User: The target is the FDX-ACB domain of the Bordetella parapertussis phenylalanine--tRNA ligase beta subunit.

Target sequence: SRQPAVVRDLALWVDAKLPAQAMLDTVAAAIARDPQLSVVQDAQVFDVWREKPVAGQTVTEKSLAFRFWLQDTEVTLDEARVADCIARIKDALVAAHNARQR

Starting antibody Fv, numbered sequentially along each chain: VH: QVQLQQSGPRLVRPSQTLSLTCAISGDSSDGGFYSWSWIRQSPSRGLEWLGRTYYSAGGLNDYAVSVKSRITVNPDTSRNQFTLQLNSVTPEDTALYYCARGIMSGDTPFIYFDYWGQGTLVTVSS VL: QSALTQPASVSGSPGQSITISCTGTSSDGVELNYVSWYQQHPDKAPKVLLYEVSKRPSGVSSRFSGSKSGNTASLTISGLQAEDQADYHCSSVTNSALVVFGGGTKLTVL

Folding the sequences together gives this model.
């Protein structure tokens, strides 16, 4: 491509038992059905955080960090366009997995 | 409170690998995501960010273009530390090397460095 | 060559306000919404003063304030004091999430 890729990260709390792949599948499905997300070229989980268990308490949530690469082959993406893409992906993850932003 | 303690040799010969270790102590916190960077400082180039690693993601590292072909930053979670390896050094790699913790929040890829090691002056000379 | 340009030096008298600029070049893709500022005294590691342009970590004096206009971020130090004499560095990120630093500014308090 002639335009540089734009990188954005998103960190979310989810159920501790939710596989990261289920979230990545949700992202892929959202990209496939929403033309506004056509500029999202890739998504990866790059970090996971789990709180250490305290005796007598069950850890029920974990935090995952995602990296997204966005690119348009013809134009440089502006910040508003990028923010809209990330918001749409966040909404899909909230709806599918009850994720919440950290 | 977090502390970063650096170790490693202070003299390295040209063409060899510069290796430094940064040991992390103290409480990491409350579900925040952190990155672990190496930054160097020289009179001619000022502060220069070299690269970073993330603790739990295998293989995801970010490196400055200027050193990308020569650098590796590795986490070592079992020892609560991370390392710098810079291959094929020249005298131009002489600098004061810092490790630093970077903070990430929400949808922001990087915000700032909140904790720094004390620095290790590395001289590359025959 | 730094992707962020700072003046090499600035000076001021005790009690005055001074401003240090940090300008991104148009070709480098530097995102100024994430500018941070660091104070560095001789023989010490840098210490963060501001992040995300104008936010101040706990423990940093309100004499330090930040702003952004166009492609330039600014650090303002009001009520200048002798201990403010130090080097000041701006930093931000590129659109590829790579970190960049400005060349640094030496502040002299006269």
């Amino acid at each position: 491509s002639r335009q540089p890729a734009v990188v954005r990260d998103l960190a979310l709390w989810v159920d501790a038992k939710l596989p990261a792949q289920a979230m990545l599948d949700t992202v892929a499905a959202a990209i496939a059905r929403d033309p506004q997300l056509s500029v999202v070229q890739d998504a990866q989980v790059f970090d996971v955080w789990r709180e250490k268990p305290v005796a007598g308490q069950t850890v029920t949530e974990k935090s995952l960090a995602f990296r997204f690469w966005l690119q348009d082959t013809e134009v440089t993406l502006d910040e508003a366009r990028v923010a809209d893409c990330i918001a749409r992906i966040k909404d899909a993850l909230v709806a599918a997995h009850n994720a919440r932003q950290r | 409170q977090v502390q970063l303690q650096q170790s490693g040799p202070r003299l390295v010969r040209p063409s060899q690998t510069l290796s430094l270790t940064c040991a992390i102590s103290g409480d990491s916190s409350d579900g925040g995501f952190y990155s672990w960077s190496w930054i160097r400082q020289s009179p001619s180039r000022g502060l220069e960010w070299l690269g970073r690693t993330y603790y739990s993601a295998g293989g995801l590292n970010d490196y400055a273009v200027s050193v990308k072909s020569r650098i590796t930053v590795n986490p070592d979670t079992s020892r609560n530390q991370f390392t710098l390896q810079l291959n094929s050094v020249t005298p131009e790699d002489t600098a004061l090397y810092y490790c630093a913790r970077g903070i990430m929040s929400g949808d922001t890829p990087f915000i700032y460095f909140d904790y720094w090691g004390q620095g290790t002056l590395v001289t590359v000379s025959s | 060559q730094s992707a962020l340009t700072q003046p090499a030096s600035v000076s001021g008298s005790p009690g005055q306000s001074i401003t240090i600029s940090c300008t991104g070049t148009s070709s480098d893709g530097v995102e100024l919404n994430y500018v941070s500022w660091y104070q560095q005294h001789p023989d010490k590691a840098p210490k963060v003063l501001l992040y995300e342009v104008s936010k101040r970590p706990s423990g940093v004096s309100s004499r330090f304030s930040g702003s952004k206009s166009g492609n330039t971020a600014s650090l303002t130090i009001s009520g200048l004091q002798a201990e403010d004499q130090a080097d000041y560095h701006c930093s931000s990120v590129t659109n590829s999430a790579l970190v960049v630093f400005g060349g640094g500014t030496k502040l002299t308090v006269l």

Model: All structures and binding effects here are predicted, not measured.

User: Light-chain A97 rests against target V7. Is A97→L likely to reinforce the interaction?

Model: Yes, likely reinforced, and this becomes the baseline. Leucine still meets V7, perhaps covering it more fully, while heavy-chain F33 and D107 pick up target F46 and Q101, respectively.

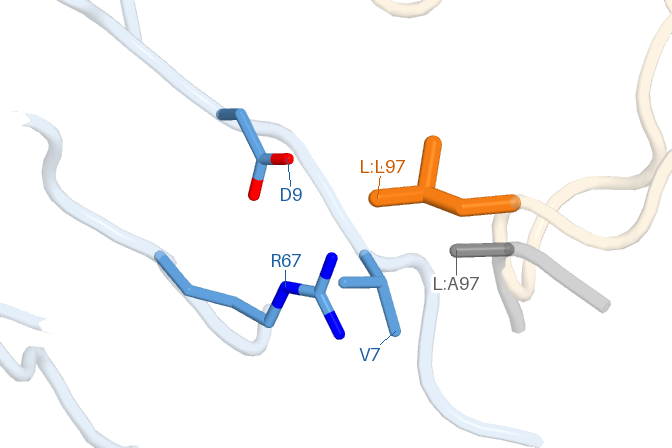
Light-chain A97→L near target V7, with the old side chain gray, the new orange and target residues blue. The close-ups each come from a single predicted structure, whose polar contacts are dashed; some don't hold up in repeat predictions, and the text doesn't count them.

User: Heavy-chain G32 hydrogen-bonds to target R102, heavy-chain S56 contacts target F46 and D47, and light-chain N95 engages target V6, V7 and R8. Is heavy-chain G32→V + S56→F + light-chain N95→Y an upgrade or a downgrade?

Model: A large predicted downgrade. Phenylalanine lies against target D47 and V48, but all three positions lose a hydrogen bond, which may explain the drop.

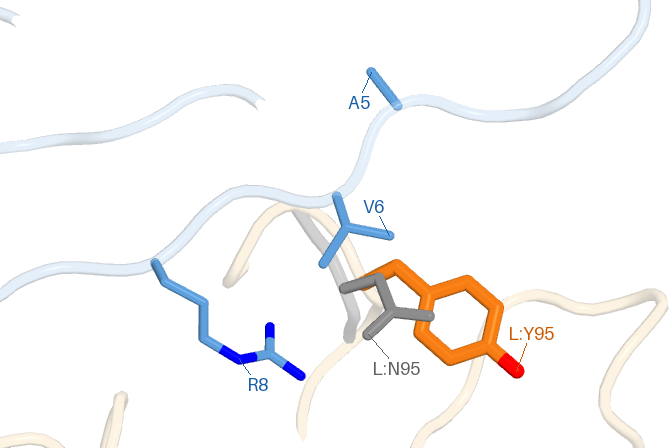
Light-chain N95→Y near target V6 and R8.

User: Light-chain E31 sits near the like-charged target E79. What affinity change is expected for light-chain E31→D + heavy-chain G32→L + S56→P?

Model: A large expected decrease. No reliable pose emerges, so contacts cannot explain it.

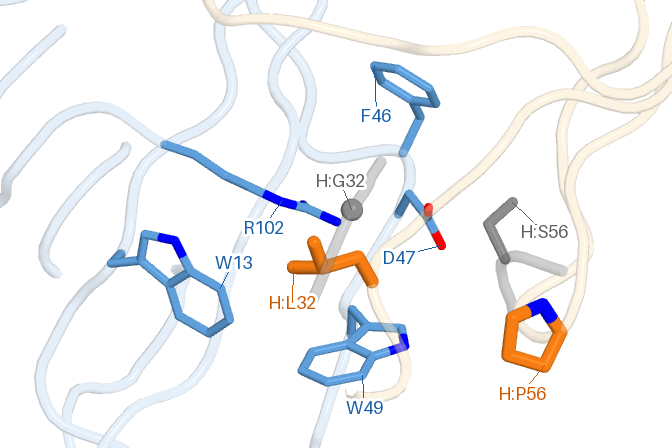
Heavy-chain G32→L + S56→P overlaid on the baseline pose, near target D47 and R102.

User: Light-chain S96 grazes target A5 and V7. Does light-chain E31→Y + N95→Y + S96→W give better affinity than the baseline?

Model: No, far poorer predicted affinity. Three bulky aromatics might crowd the interface, but the pose is too uncertain to tell.

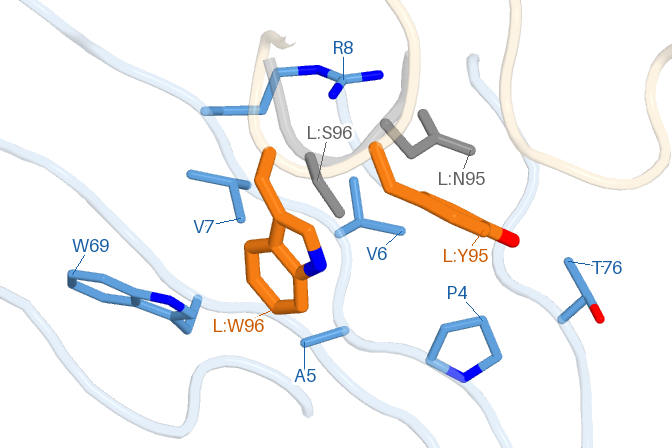
Light-chain N95→Y + S96→W overlaid on the baseline pose, near target A5 through R8.

User: Heavy-chain P109 leans on target R8. Which direction does binding move with P109→E?

Model: Sharply downward in the prediction, without a dependable pose. Glutamate could pair with arginine in principle, but its charge may be unwelcome beside target D9.

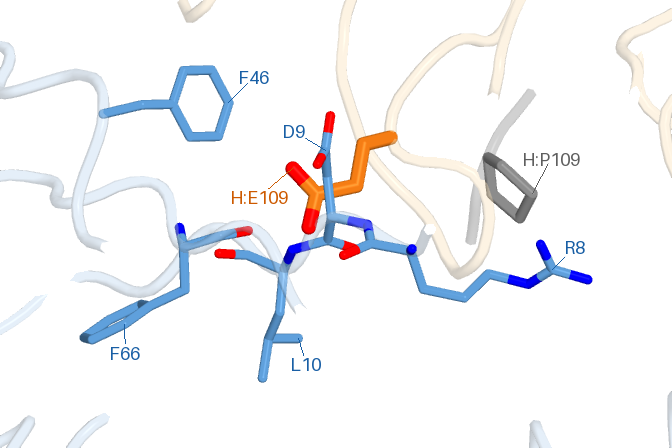
Heavy-chain P109→E overlaid on the baseline pose, near target R8 and D9.

User: The backbone of heavy-chain G106 hydrogen-bonds to target A11 and Q101. What is your verdict on G106→S?

Model: Unfavourable; predicted binding goes down. Serine keeps the A11 bond but trades Q101 for target R102. Glycine's backbone freedom may suit this loop better.

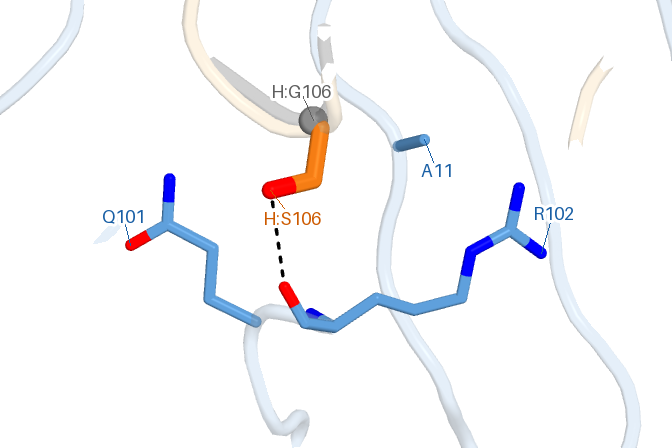
Heavy-chain G106→S near target A11, Q101 and R102.

User: Heavy-chain Y55 only brushes target D47. Is heavy-chain Y55→H + light-chain E31→L + S96→Q likely to reinforce the interaction?

Model: Yes, likely greatly reinforced, making this the baseline. Histidine rests on target W49 and bonds through its backbone to D47. Glutamine hydrogen-bonds to the target A5 backbone, and leucine presumably relieves repulsion from target E79. Heavy-chain T108 also engages target D9. This mutant alone cannot divide the credit.

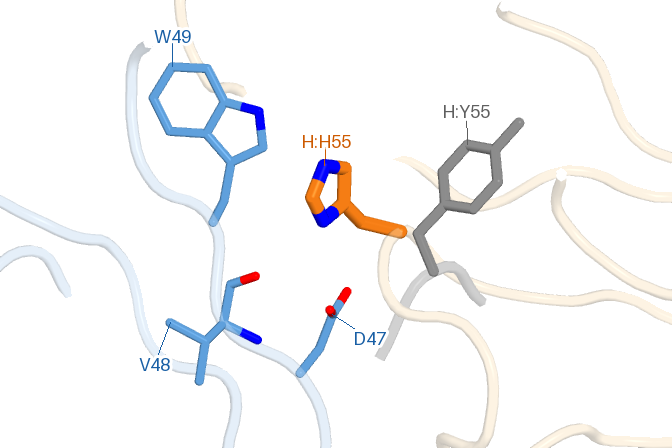
Heavy-chain Y55→H near target D47 and W49.

User: Light-chain L31 now skims target R8 and E79. Is heavy-chain H55→Y + light-chain L31→Y + Q96→S an upgrade or a downgrade?

Model: A predicted downgrade. Light-chain Y31 sits against both residues, but that apparently cannot offset the two reversions, which give up contacts with target D47, W49 and the A5 backbone.

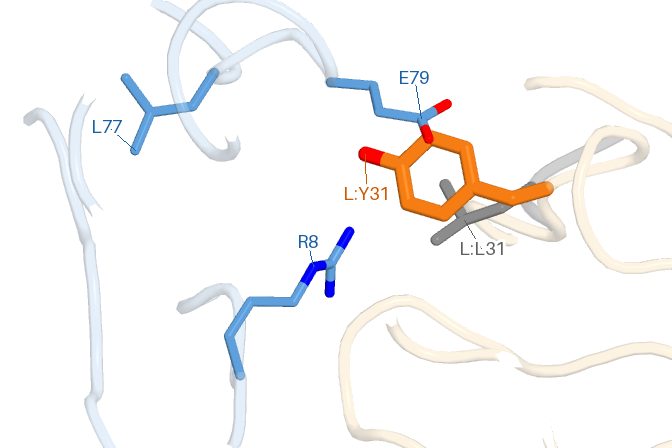
Light-chain L31→Y near target R8 and E79.

User: Heavy-chain Y54 contacts target F46, D47 and R67, while heavy-chain S56 now hydrogen-bonds to target D47 and V48. What affinity change is expected for heavy-chain Y54→S + S56→R + light-chain N95→Y?

Model: A large expected decrease. Arginine forms a salt bridge with D47, but the pose shifts and hydrogen bonds to target R67, V48 and R8 disappear, probably outweighing it.

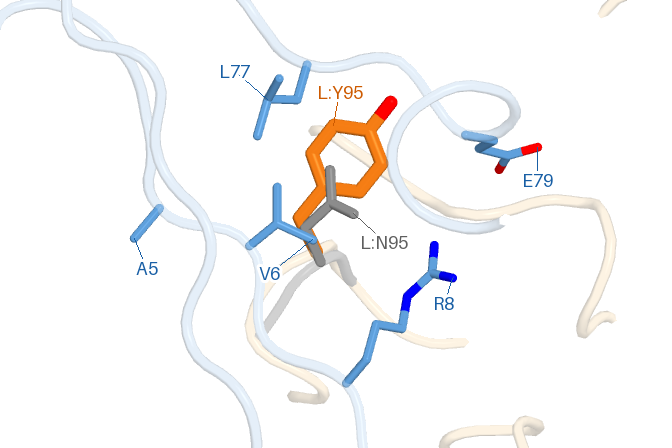
Light-chain N95→Y near target V6, R8 and E79.

User: Heavy-chain Y34 has no lasting target contact. Does heavy-chain Y34→V + S56→G + P109→A give better affinity than the baseline?

Model: No, about equal predicted affinity, so the baseline stays. Alanine still meets target R8, while glycine loses the serine's hydrogen bonds, suggesting they are dispensable in this combination.

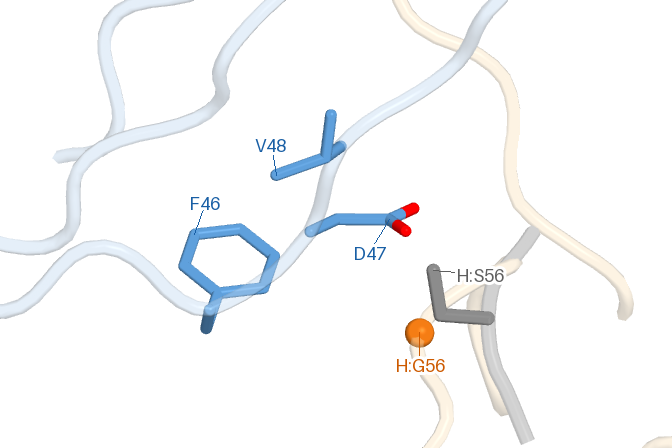
Heavy-chain S56→G near target D47 and V48.

User: Heavy-chain G32 now just grazes target R102, and light-chain L97 covers target V7. Which way does binding move with heavy-chain G32→E + light-chain N95→F + L97→W?

Model: Steeply downward, as modelled. Tryptophan meets target R8 instead of V7, and phenylalanine loses the asparagine's hydrogen bonds to both, plausibly loosening the hold on that strand.

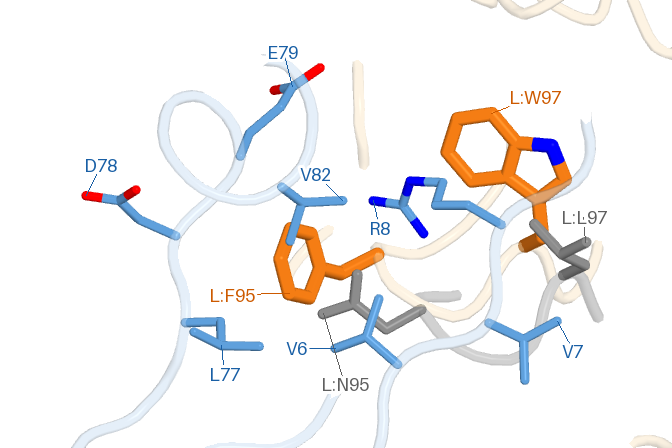
Light-chain N95→F + L97→W near target V6, V7 and R8.

User: Heavy-chain R52 lies near the like-charged target R67, and light-chain Y34 hydrogen-bonds to target E79. What is your verdict on heavy-chain R52→M + light-chain L31→F + Y34→L?

Model: Very unfavourable; predicted binding falls sharply. The like-charge pairing goes and phenylalanine reaches target R8 and E79, but losing the tyrosine's bond may cost more.

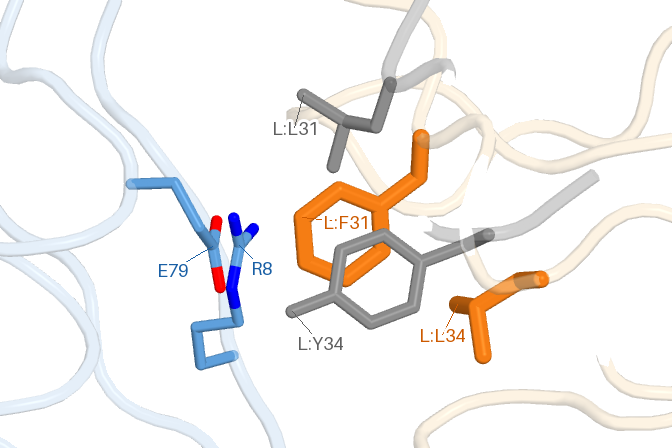
Light-chain L31→F + Y34→L near target R8 and E79.

User: Light-chain Q96 hydrogen-bonds to the target A5 backbone. Is Q96→S alone likely to reinforce the interaction?

Model: No, likely undermined. Serine only brushes target V7 and seems too short to make that bond. This isolates a contribution from glutamine.

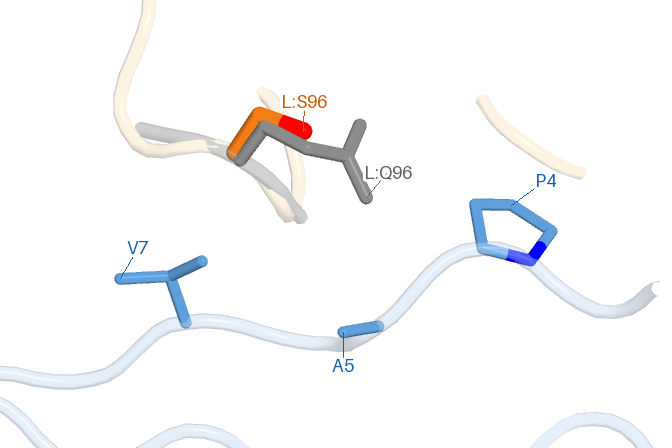
Light-chain Q96→S near target A5 and V7.

User: Heavy-chain M104 makes no consistent target contact in the baseline. Is M104→H an upgrade or a downgrade?

Model: A predicted upgrade, and the new baseline. Histidine makes no consistent contact either, so the effect may be indirect, through loop shape. Heavy-chain D107 gains a salt bridge with target K90 and touches target Q101, while heavy-chain T108 releases target D9.

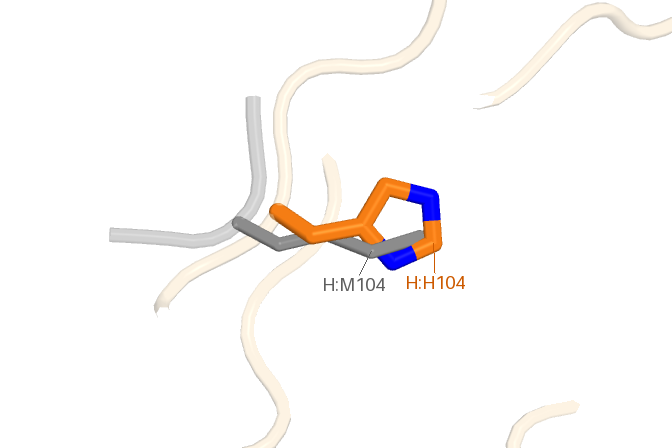
Heavy-chain M104→H, with no target residue close enough to draw.

User: Heavy-chain Y54 rests on target F46 and hydrogen-bonds to target R67. What affinity change is expected for Y54→F?

Model: None to speak of is expected, and the baseline stays. The ring still meets F46, so the hydroxyl's bond appears to add little.

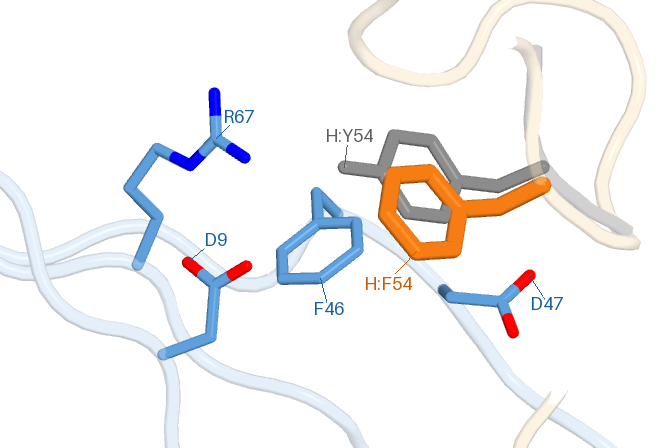
Heavy-chain Y54→F near target F46 and R67.

User: Heavy-chain G59 skims target F46, and heavy-chain D107 pairs with target K90. Does heavy-chain G59→K + D107→S + light-chain N95→L give better affinity than the baseline?

Model: No, far poorer predicted affinity. The pose shifts, the salt bridge disappears, and leucine merely grazes target L24. Losing two polar anchors together may be responsible.

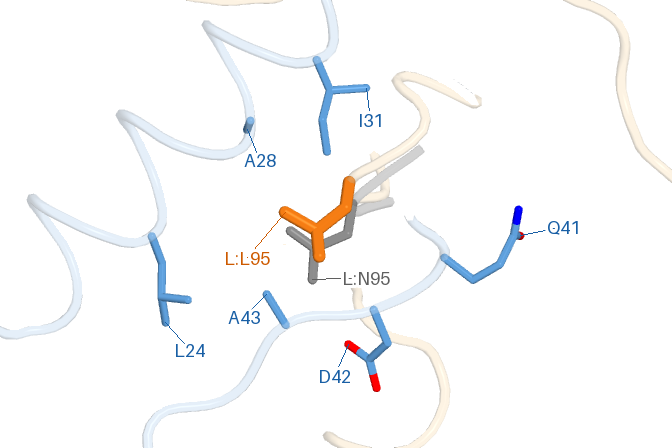
Light-chain N95→L near target L24 and A28, with the old binder overlaid on the new pose.

User: Heavy-chain F33 nestles against target A11, A65 and R102. Which direction does binding move with F33→Y?

Model: Nowhere; predicted binding stays flat and the baseline stands. Tyrosine loses A65 but keeps the other two, suggesting either ring fits.

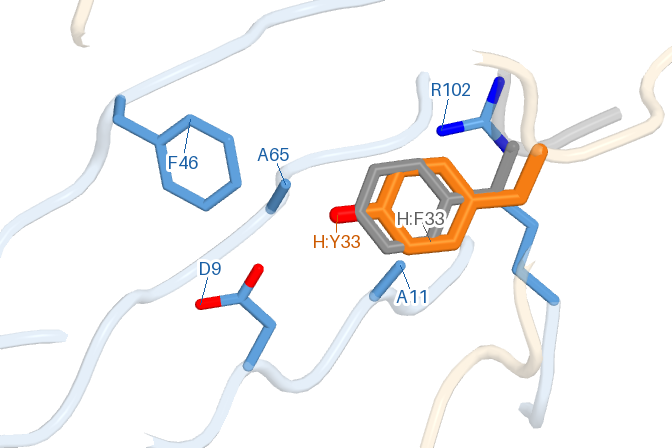
Heavy-chain F33→Y near target A11, A65 and R102.

User: Light-chain L31, N95 and L97 lie along target V6 through R8, the first only loosely. What is your verdict on L31→E + N95→S + L97→G?

Model: Very unfavourable; predicted binding drops steeply. Serine keeps only the backbone bond to target V7, glycine loses contact, and glutamate again faces target E79. Each may contribute.

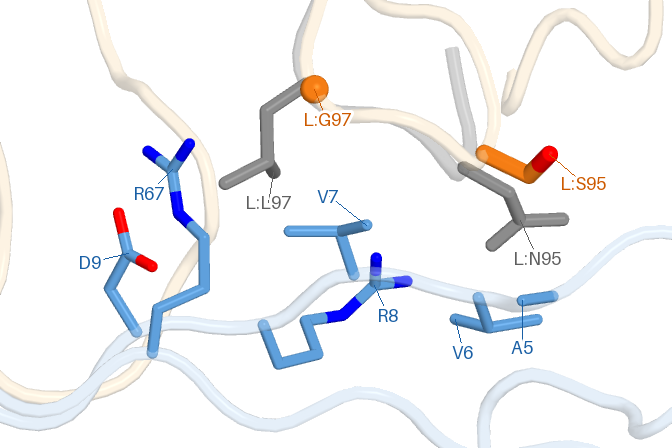
Light-chain N95→S + L97→G near target V6, V7 and R8.

User: Which design is best overall, and what does this target want?

Model: The best carries heavy-chain Y55→H + M104→H and light-chain E31→L + S96→Q + A97→L, and is predicted to bind far better than the start.

Final sequence: VH: QVQLQQSGPRLVRPSQTLSLTCAISGDSSDGGFYSWSWIRQSPSRGLEWLGRTYHSAGGLNDYAVSVKSRITVNPDTSRNQFTLQLNSVTPEDTALYYCARGIHSGDTPFIYFDYWGQGTLVTVSS VL: QSALTQPASVSGSPGQSITISCTGTSSDGVLLNYVSWYQQHPDKAPKVLLYEVSKRPSGVSSRFSGSKSGNTASLTISGLQAEDQADYHCSSVTNQLLVVFGGGTKLTVL

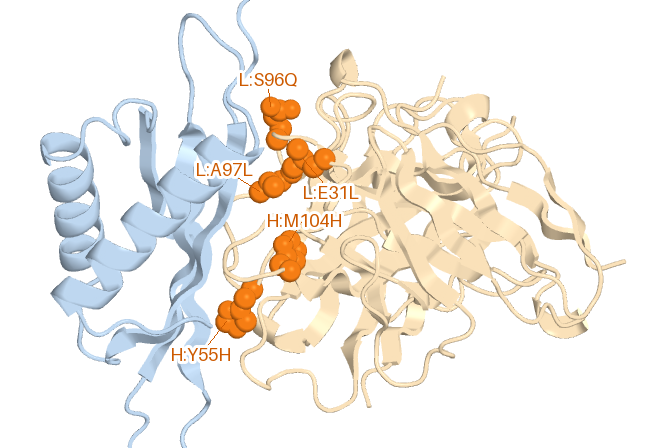
The final complex, with the target pale blue, the binder pale orange and substituted side chains as orange spheres.

Along target A5 through R8, the predictions favour light-chain N95 and Q96 for hydrogen bonding and L97 for hydrophobic contact. Every mutant replacing light-chain N95 or heavy-chain G32 fares far worse, though always alongside other substitutions. An uncharged light-chain residue 31 appears preferable near target E79.

On the heavy chain, they favour an aromatic ring at 33 against target A11 and another at 54 against target F46, with phenylalanine or tyrosine serving at either. They also favour histidine at 104 and glycine at 106. Heavy-chain H55 beside target W49 and heavy-chain D107 opposite target K90 look useful, though neither is tested alone.

The predictions argue against glutamate at heavy-chain 109 and against combinations that trade small, hydrogen-bonding residues for bulky ones.